The starting design was an antibody Fv set against a DUF1836 domain-containing protein from Facklamia, with loops from both its heavy chain (HC) and light chain (LC) resting on a largely helical surface. All structures and outcomes here were computed, not measured, and real binding may differ.

Target sequence: MDRMERIRHFSCPLWEAIPDQGLFNQEVVTHIQSVLEPIRIEEPIITSTMIQNYSKWHLIPRLTGRKYRRDQLAVLLILSIYKQVLRMDQVKQGMNLQLNKMAIQSAYNIFARSLNSAIQDCFKQVGNPAGLSIEGMAFSKDTEGVELVSRAYAFKLLATLIINSGGYQELGENHD

Starting design: VH: QVQLQESGPGLVKPSQTLSLTCSFSGFPLKNYLMFLGWIRQPSGKGLEWLAYIDYEDHTYYNPSLKSRLTISKDTSKNQVSLKITSVTAADTAVYFCARSIVGFFDYWGQGTLVTVSS VL: DIQMTQSTSSLSASVGDRVTITCRASQRLINFLAWYQQKPGKAVKLLIYYASRLQSGVPSRFSGSGSGTDYTLTISSLQQEDFATYFCQQALPDPYTFGQGTKLEIK

The two are predicted to dock like this:
Amino acid sequence: MDRMERIRHFSCPLWEAIPDQGLFNQEVVTHIQSVLEPIRIEEPIITSTMIQNYSKWHLIPRLTGRKYRRDQLAVLLILSIYKQVLRMDQVKQGMNLQLNKMAIQSAYNIFARSLNSAIQDCFKQVGNPAGLSIEGMAFSKDTEGVELVSRAYAFKLLATLIINSGGYQELGENHD
Amino acid sequence: QVQLQESGPGLVKPSQTLSLTCSFSGFPLKNYLMFLGWIRQPSGKGLEWLAYIDYEDHTYYNPSLKSRLTISKDTSKNQVSLKITSVTAADTAVYFCARSIVGFFDYWGQGTLVTVSS
Amino acid sequence: DIQMTQSTSSLSASVGDRVTITCRASQRLINFLAWYQQKPGKAVKLLIYYASRLQSGVPSRFSGSGSGTDYTLTISSLQQEDFATYFCQQALPDPYTFGQGTKLEIK
């Protein structure tokens, strides 16, 4: 499956599909890289050192021991995406605002659904002979911040792919 | 509105245990980014972080004082408490309760003076 | 532990002056640095977080700058209410540590 088809089939797991058996640091790296690889913008997506620093800086929920469970993995997925389009202080502030309104499970599912939707919407038009069209979108006031960040990520990914491939014709499946 | 109010004994004799309580209101302590804790200031000196507690009762202590400190929380009363054992004159300070969001102390109480004296 | 140093313990200035207060960390902070204002009889007030972000309700004459190990608080035009003691604080790992403070006094 080529890169474009992997992106179109991209699906960030919802909360219940995130592993909760407890993973060691390197297993977390492997898991997050596997989930996010189709939509990777910059390398590395995540490293053992990044995870250790996020834990030390209280950016993820505290571990009990050396294993990472669903709570930590969920936040690491969010951080891996959001840091690509926001400064770290903005990511922390956005996370705090969201977590003051709802439980981490709900916050994560809003993130995951929004990311999936943003990638699908952005990449459904790739290869259109008429080019890309960006029409108005309606977002709920309750989720518009998350939706905007997800769209920013999707647009950054597409722009990066266009530049790296030498233009739209190199990306599209329709060369007519 | 966020409010933090310290309560303490005022005067404590050397070798005794200092007990402090902080009543908090105007925010839920419900996420892993938020901490409640204690910072102290000896007269004419700088600020020294002592301890934090998070929403799940994980505790964090200044290593230089860890053997003498105990922080606890009673969520039903919206209170955070600190105990310092075996106090000396060096523990004389104003004690502040503060809320932290990822290490930044965005709200402080007014402070309570504790004097350690015979 | 990360040591925070404010080399100036006291600074005299007049209303209207531009004032800078400096803070140095013993290692890189990647902008996890805060500035606080302390006045007698009042709660300590957060001014600047993440090195340069202005806390809500803080006047725009306050600004923070710097990176790595060297950070600065600037007050662009002093007001009467700005005479206070200012502390920097590193917010990267615990134990969280503060500078010794810089007292800003009327000249």
């Amino acid at each position: 499956m080529d890169r474009m088809e992997r992106i179109r089939h991209f699906s960030c797991p919802l909360w219940e599909a995130i592993p909760d058996q407890g993973l060691f640091n390197q297993e977390v790296v492997t898991h997050i890289q596997s989930v996010l690889e189709p939509i990777r913008i910059e390398e590395p997506i995540i490293t053992s050192t990044m995870i250790q620093n996020y834990s030390k800086w209280h950016l993820i929920p505290r571990l009990t021991g050396r294993k990472y469970r669903r709570d930590q993995l969920a936040v690491l997925l969010i951080l891996s995406i959001y840091k690509q389009v926001l400064r770290m202080d903005q990511v922390k502030q956005g996370m705090n605002l969201q977590l003051n309104k709802m439980a981490i499970q709900s916050a994560y599912n809003i993130f995951a659904r929004s990311l999936n939707s943003a990638i699908q919407d952005c990449f459904k038009q790739v290869g259109n002979p008429a080019g890309l069209s960006i029409e108005g979108m309606a977002f709920s006031k309750d989720t518009e911040g998350v939706e905007l960040v997800s769209r920013a990520y999707a647009f950054k990914l597409l722009a990066t792919l266009i530049i790296n491939s030498g233009g739209y014709q190199e990306l599209g499946e329709n060369h007519d | 509105q966020v409010q933090l109010q310290e309560s303490g004994p005022g005067l404590v004799k050397p070798s005794q245990t200092l007990s402090l309580t902080c009543s908090f209101s105007g925010f839920p302590l419900k996420n892993y980014l938020m901490f409640l804790g204690w910072i102290r200031q000896p007269s004419g000196k700088g600020l020294e972080w002592l301890a934090y507690i998070d929403y799940e009762d994980h505790t964090y202590y200044n290593p230089s004082l860890k053997s003498r400190l105990t922080i606890s929380k009673d969520t039903s009363k919206n209170q955070v408490s600190l105990k310092i054992t075996s106090v000396t004159a060096a523990d004389t300070a104003v004690y502040f309760c503060a809320r932290s969001i990822v290490g930044f102390f965005d709200y402080w109480g007014q402070g309570t003076l504790v004097t350690v004296s015979s | 532990d990360i040591q925070m140093t404010q080399s100036t313990s006291s600074l005299s200035a007049s209303v209207g002056d531009r004032v800078t207060i400096t803070c140095r960390a013993s290692q890189r902070l990647i902008n996890f640095l805060a500035w606080y204002q302390q006045k007698p009889g009042k709660a300590v007030k957060l001014l600047i977080y993440y090195a340069s972000r202005l806390q809500s309700g803080v006047p725009s004459r306050f600004s923070g700058s710097g990176s790595g190990t060297d950070y600065t608080l600037t007050i662009s035009s002093l007001q009467q209410e700005d005479f206070a003691t200012y502390f920097c604080q590193q917010a990267l790992p615990d134990p969280y540590t503060f500078g010794q403070g810089t007292k800003l006094e009327i000249k």

Numbering runs sequentially along each chain; binder residues carry HC or LC, and all others are the target's. HC Y32 sat in a hydrophobic pocket formed by L59, I60, P61, V75 and L99, while HC CDR2 met the target loop at H58 and R62. The LC covered K56, W57 and a charged patch comprising R87, D89 and K92.

The first variant was LC R53Y+P93T. LC R53 had formed a salt bridge with D89 while lying near the positive R87, and LC P93 had rested on K56. The predicted effect on binding was favorable, and this became the baseline. The tyrosine only grazed R87 and D89, and the threonine stayed against K56. Relief of repulsion may have helped, but the salt bridge went too, and neither substitution was tested alone.

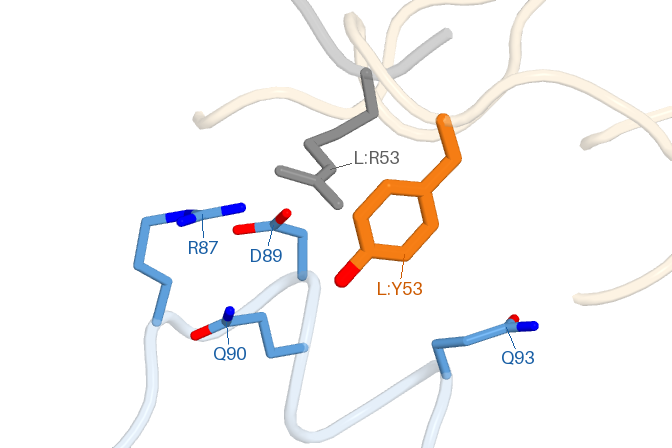
LC R53Y beside target R87 and D89, with the old side chain gray, the new one orange and target residues blue. Only one of the repeated predictions is pictured each time, with dashes for its possible hydrogen bonds; the description keeps to bonds found in a majority of the models.

LC L92W+T93W enlarged the residues lying against W57 and K56, respectively. The modelled complex appeared far less stable than the baseline. No reliable pose emerged; adjacent tryptophans may have been too bulky for this edge of the site.

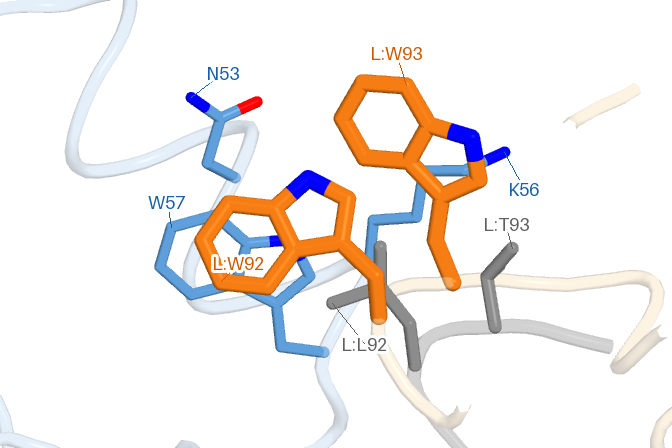
LC L92W+T93W with target N53, K56 and W57.

HC Y32F + LC Y50D changed the pocket tyrosine, which hydrogen-bonded to the L59 backbone, and a tyrosine resting on D89. The variant was expected to bind about as tightly as the baseline and was not kept. Phenylalanine preserved the pocket packing without the hydrogen bond. LC D50 paired with K92 and bonded to Q93, gains perhaps offset by its closeness to the negative D89 and the loss of the LC D94 bond to target H58.

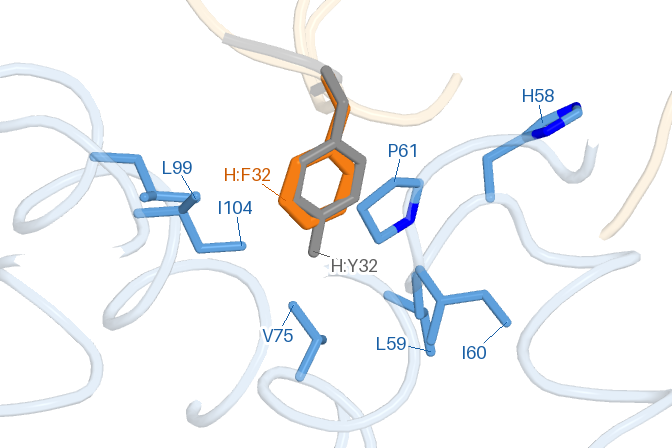
HC Y32F among target L59, I60, P61, V75 and L99.

HC Y32P+V102S altered the same pocket residue and a valine lying against K92. The computed effect on binding was unfavorable. Serine added hydrogen bonds to K92 and N96, but proline reached only P61, and HC K30 lost its bond to the N100 backbone. Leaving most of the pocket empty probably outweighed the polar gains.

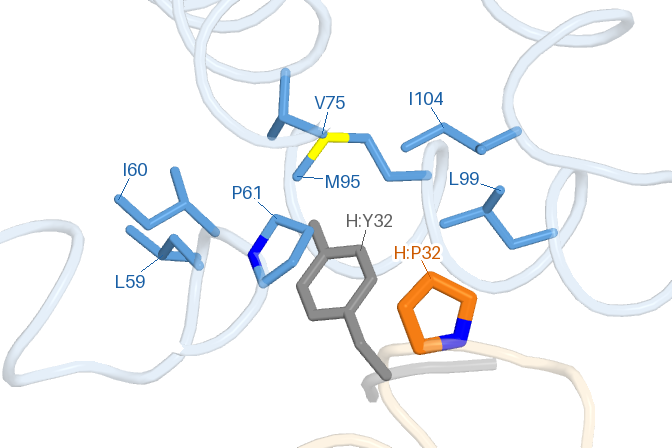
HC Y32P with target L59, P61, V75 and L99.

HC Y32M + LC L92Y replaced the pocket tyrosine and the leucine on W57. With this pair, the predicted complex looked much less stable than the baseline. It had no dependable pose to inspect. Flexible methionine may have been a poor substitute for a flat ring, or the larger residue may have crowded W57.

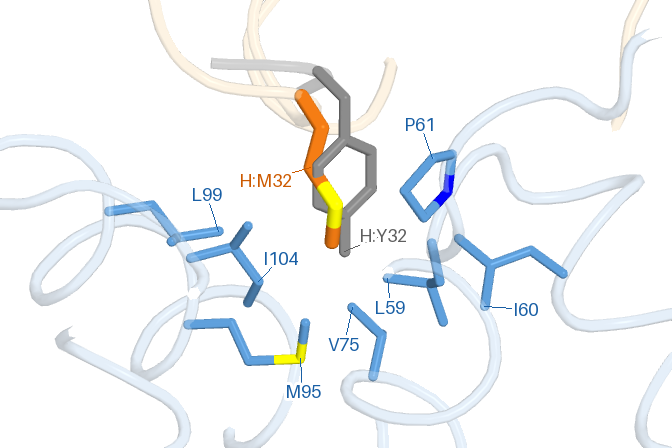
HC Y32M with target L59, P61, M95 and L99.

HC H58V + LC F32W changed rings that had lain against R62 and K92, respectively. Binding was expected to be far weaker than the baseline's. The Fv could not be placed with confidence, so contacts could not show which substitution mattered.

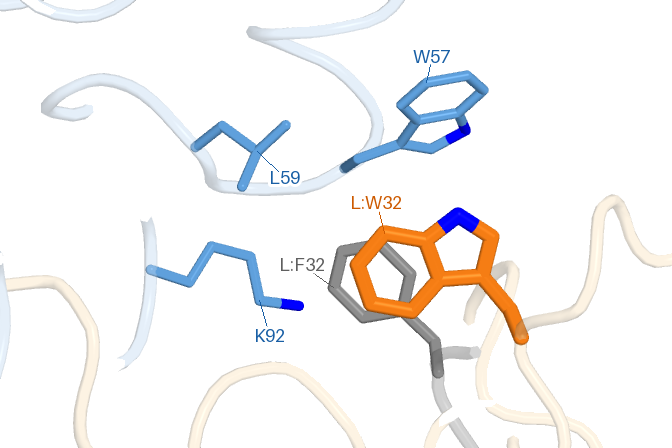
LC F32W near target W57, L59 and K92.

HC Y32L + LC Y96H exchanged the pocket tyrosine and another that only brushed target H58. The prediction for binding was strongly unfavorable. Again the pose was uncertain. Hydrophobicity alone may not have satisfied the pocket, although the LC substitution could also have been responsible.

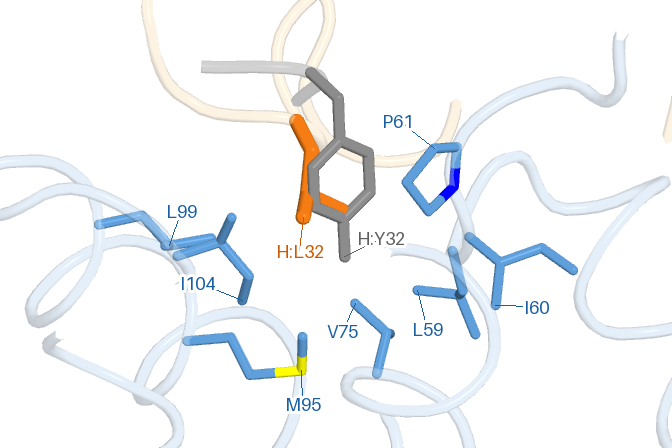
HC Y32L with target I60, P61, V75 and L99.

HC Y32I + LC Y50E put a branched side chain at the pocket position and an acid in place of the tyrosine on D89. The modelled complex appeared far less stable than the baseline. Without a trustworthy pose, loss of the pocket ring and repulsion from D89 remained only plausible explanations.

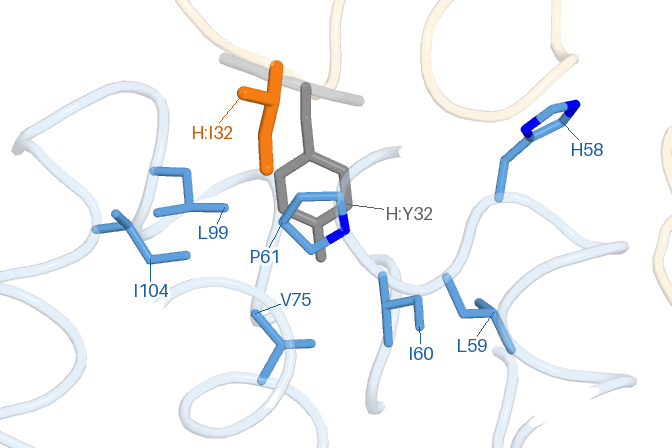
HC Y32I, laid onto the baseline pose, with target L59, P61, V75 and L99.

HC Y52L + LC Y53E replaced lightly engaged tyrosines, the former near target H58 and the latter near R87 and D89. Expected affinity was about level with the baseline, which stayed in place. The leucine made no lasting contact. Glutamate formed a salt bridge with R87 but sat close to D89, so attraction and repulsion may have cancelled. The original arginine had faced a similar trade, which suggested that charge alone did not explain the first variant's gain.

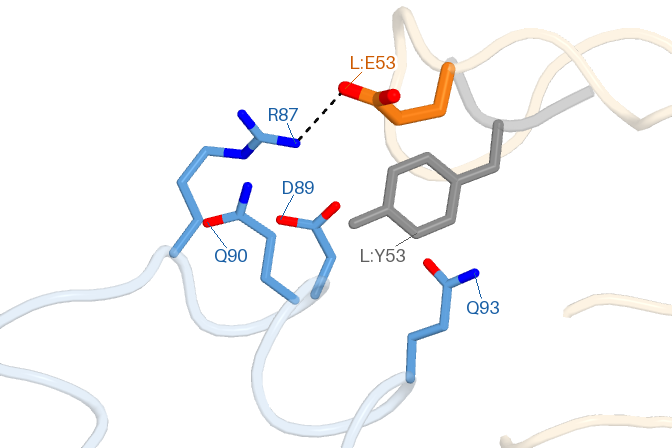
LC Y53E near target R87, D89 and Q93.

HC Y32F+I101F changed the pocket tyrosine and an isoleucine that by then scarcely reached N96. The predicted effect on binding was neutral, and neither substitution was retained. HC F32 again held the pocket, while HC F101 spread over K92, Q93 and N96. That extra packing may have been balanced by losses elsewhere, including the HC K30 bond to N100 and the HC Y60 contact with R62.

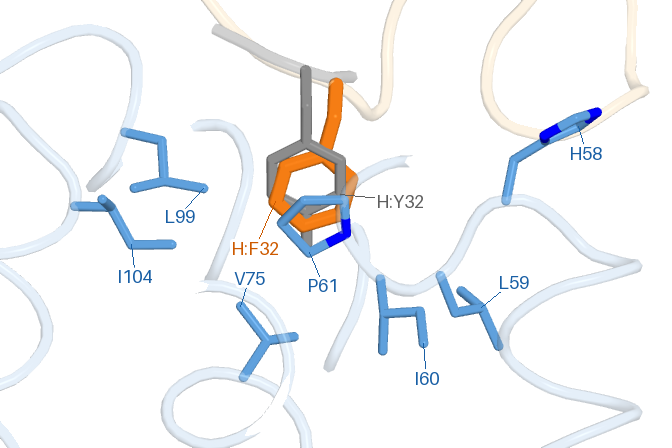
HC Y32F with target L59, P61, L99 and I104.

HC H58Y + LC F32Y placed tyrosines at the positions touching R62 and K92. The computed complex appeared about as stable as the baseline, which was kept. HC Y58 still lay on R62, whereas LC Y32 contacted W57 instead of K92. Set against the earlier valine and tryptophan pair, this suggested that at least one of these positions preferred a ring close to its original size.

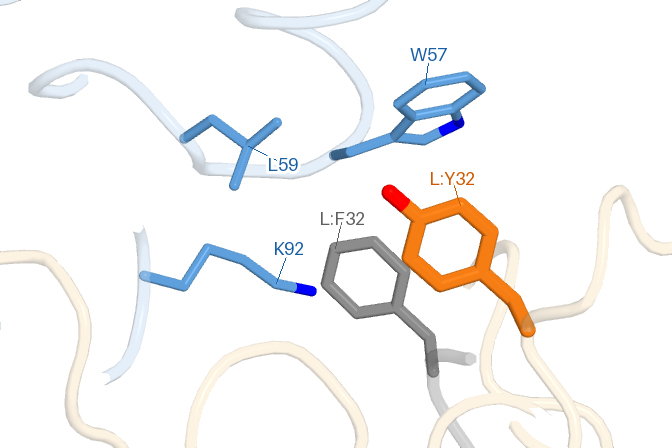
LC F32Y near target W57, L59 and K92.

HC V102A + LC Y49D trimmed the valine on K92 and changed a framework tyrosine that had no consistent target contact. The variant was expected to bind more tightly and became the baseline. Alanine kept the K92 packing and added a hydrogen bond to it through its own backbone, while the aspartate only skimmed Q93. LC I30 gained contact with M88, and LC F32 with D89; HC N31 traded its bond to N100 for one to the L99 backbone. A smaller residue may have let the loop settle closer, since serine had made the same backbone bond, but the credit could not be divided between the substitutions.

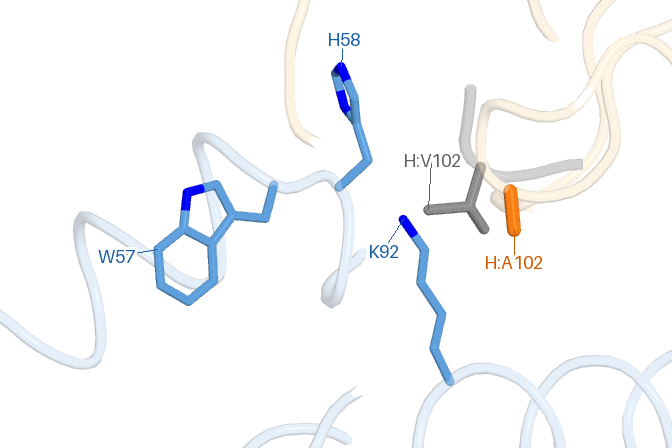
HC V102A with target W57, H58 and K92.

HC N31S+T59K replaced the asparagine that packed against and bonded to L99, and a threonine whose backbone bonded to R62. The call on predicted binding was unfavorable. Serine hardly reached L99, and lysine made no sustained contact. Shortening one side chain and bringing positive charge near R62 could each have hurt, despite a new bond from HC Y60 to R62.

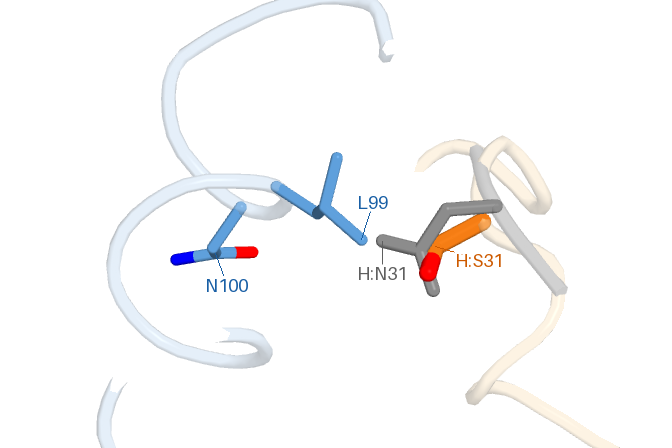
HC N31S beside target L99 and N100.

HC L33W+H58Y changed the leucine against M95 and N96 and the histidine on R62. The modelled complex looked less stable than the baseline. Tryptophan contacted N96 and L99, while HC N31 lost its hold on L99 and HC K30 its bond to N100. Tyrosine stayed on R62, which gained salt bridges from HC D54 and HC E56. Because that tyrosine had been tolerated earlier, disturbance of HC CDR1 by the tryptophan seemed the likelier cause.

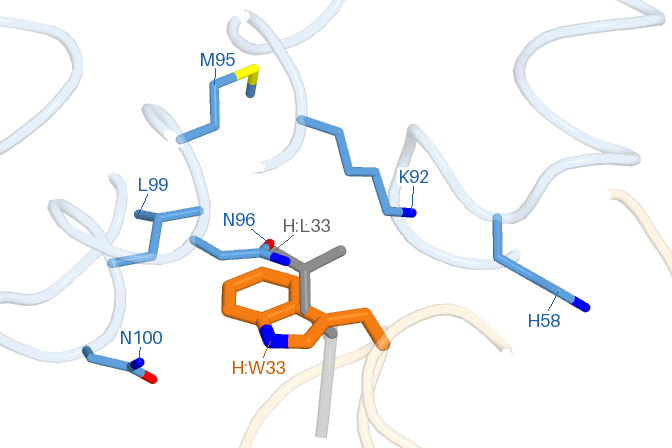
HC L33W with target M95, N96, L99 and N100.

HC Y32W + LC Y96L replaced the pocket tyrosine, still bonded to the L59 backbone, and the tyrosine at the fringe of target H58. Tighter binding was expected, and the pair entered the baseline. Tryptophan retained the hydrogen bond and the pocket packing and extended to I104. The leucine had no persistent target contact, though HC F35 regained contact with target H58. The indole probably filled the pocket more fully while still offering a hydrogen-bond donor, but it was not tested alone.

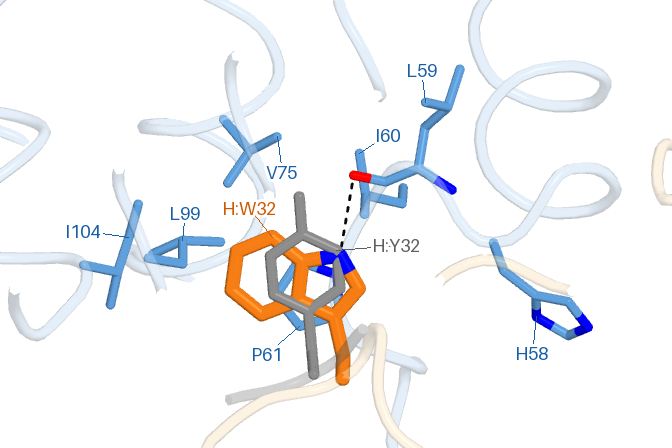
HC Y32W among target L59, I60, P61, V75, L99 and I104.

LC N31K+T93S changed residues resting on D89 and K56, respectively. The computed effect on binding was strongly unfavorable. Lysine formed no stable contact despite the negative charge on D89, and serine only grazed K56. The bonds from HC A102 to K92 and HC K30 to N100 also disappeared, although HC N31 gained bonds to N96 and N100. Losing close LC packing may have shifted the wider interface.

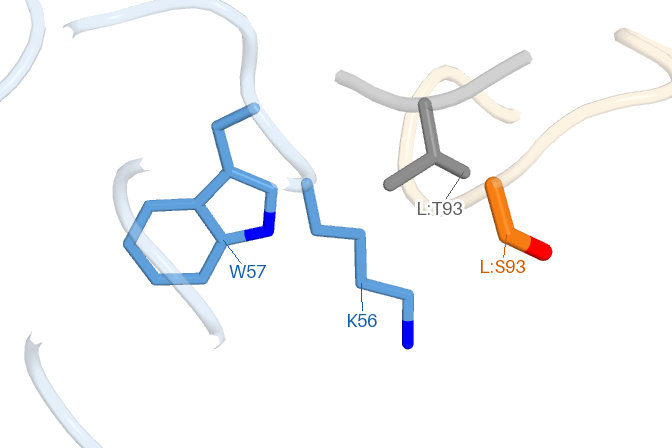
LC T93S beside target K56 and W57.

The best design overall carried HC Y32W+V102A and LC Y49D+R53Y+P93T+Y96L. It was predicted to bind far better than the starting design, with a confidently modelled interface.

Final design: VH: QVQLQESGPGLVKPSQTLSLTCSFSGFPLKNWLMFLGWIRQPSGKGLEWLAYIDYEDHTYYNPSLKSRLTISKDTSKNQVSLKITSVTAADTAVYFCARSIAGFFDYWGQGTLVTVSS VL: DIQMTQSTSSLSASVGDRVTITCRASQRLINFLAWYQQKPGKAVKLLIDYASYLQSGVPSRFSGSGSGTDYTLTISSLQQEDFATYFCQQALTDPLTFGQGTKLEIK

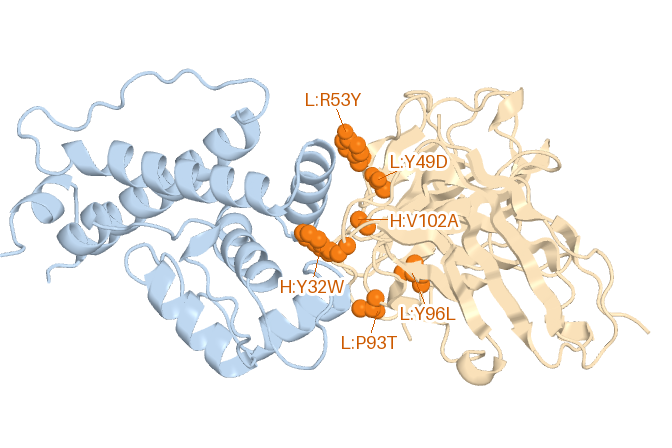
The final complex, with the target pale blue, the binder pale orange and side chains that differ from the start as orange spheres.

Taken together, the predictions favored an aromatic residue at HC 32 in the pocket lined by L59, I60, P61, V75 and L99, preferably tryptophan, which also reached I104 and bonded to the L59 backbone. Around it, they favored keeping HC K30, HC N31 and HC L33 against N100, L99 and N96, and rings at HC 58 and HC 60 against R62. The K92 region suited a small residue at HC 102, with a backbone hydrogen bond, while neutral LC N31, LC F32 and LC Y50 covered D89. Moderately sized LC L92 and LC T93 suited W57 and K56.

The predictions disfavored variants with a nonaromatic residue at HC 32, large rings at HC 33, LC 92 or LC 93, tryptophan at LC 32, or a replacement for either chain's N31. New salt bridges to the charged patch brought no net predicted gain. Since every variant changed two positions, each of these preferences remained an inference from pairs.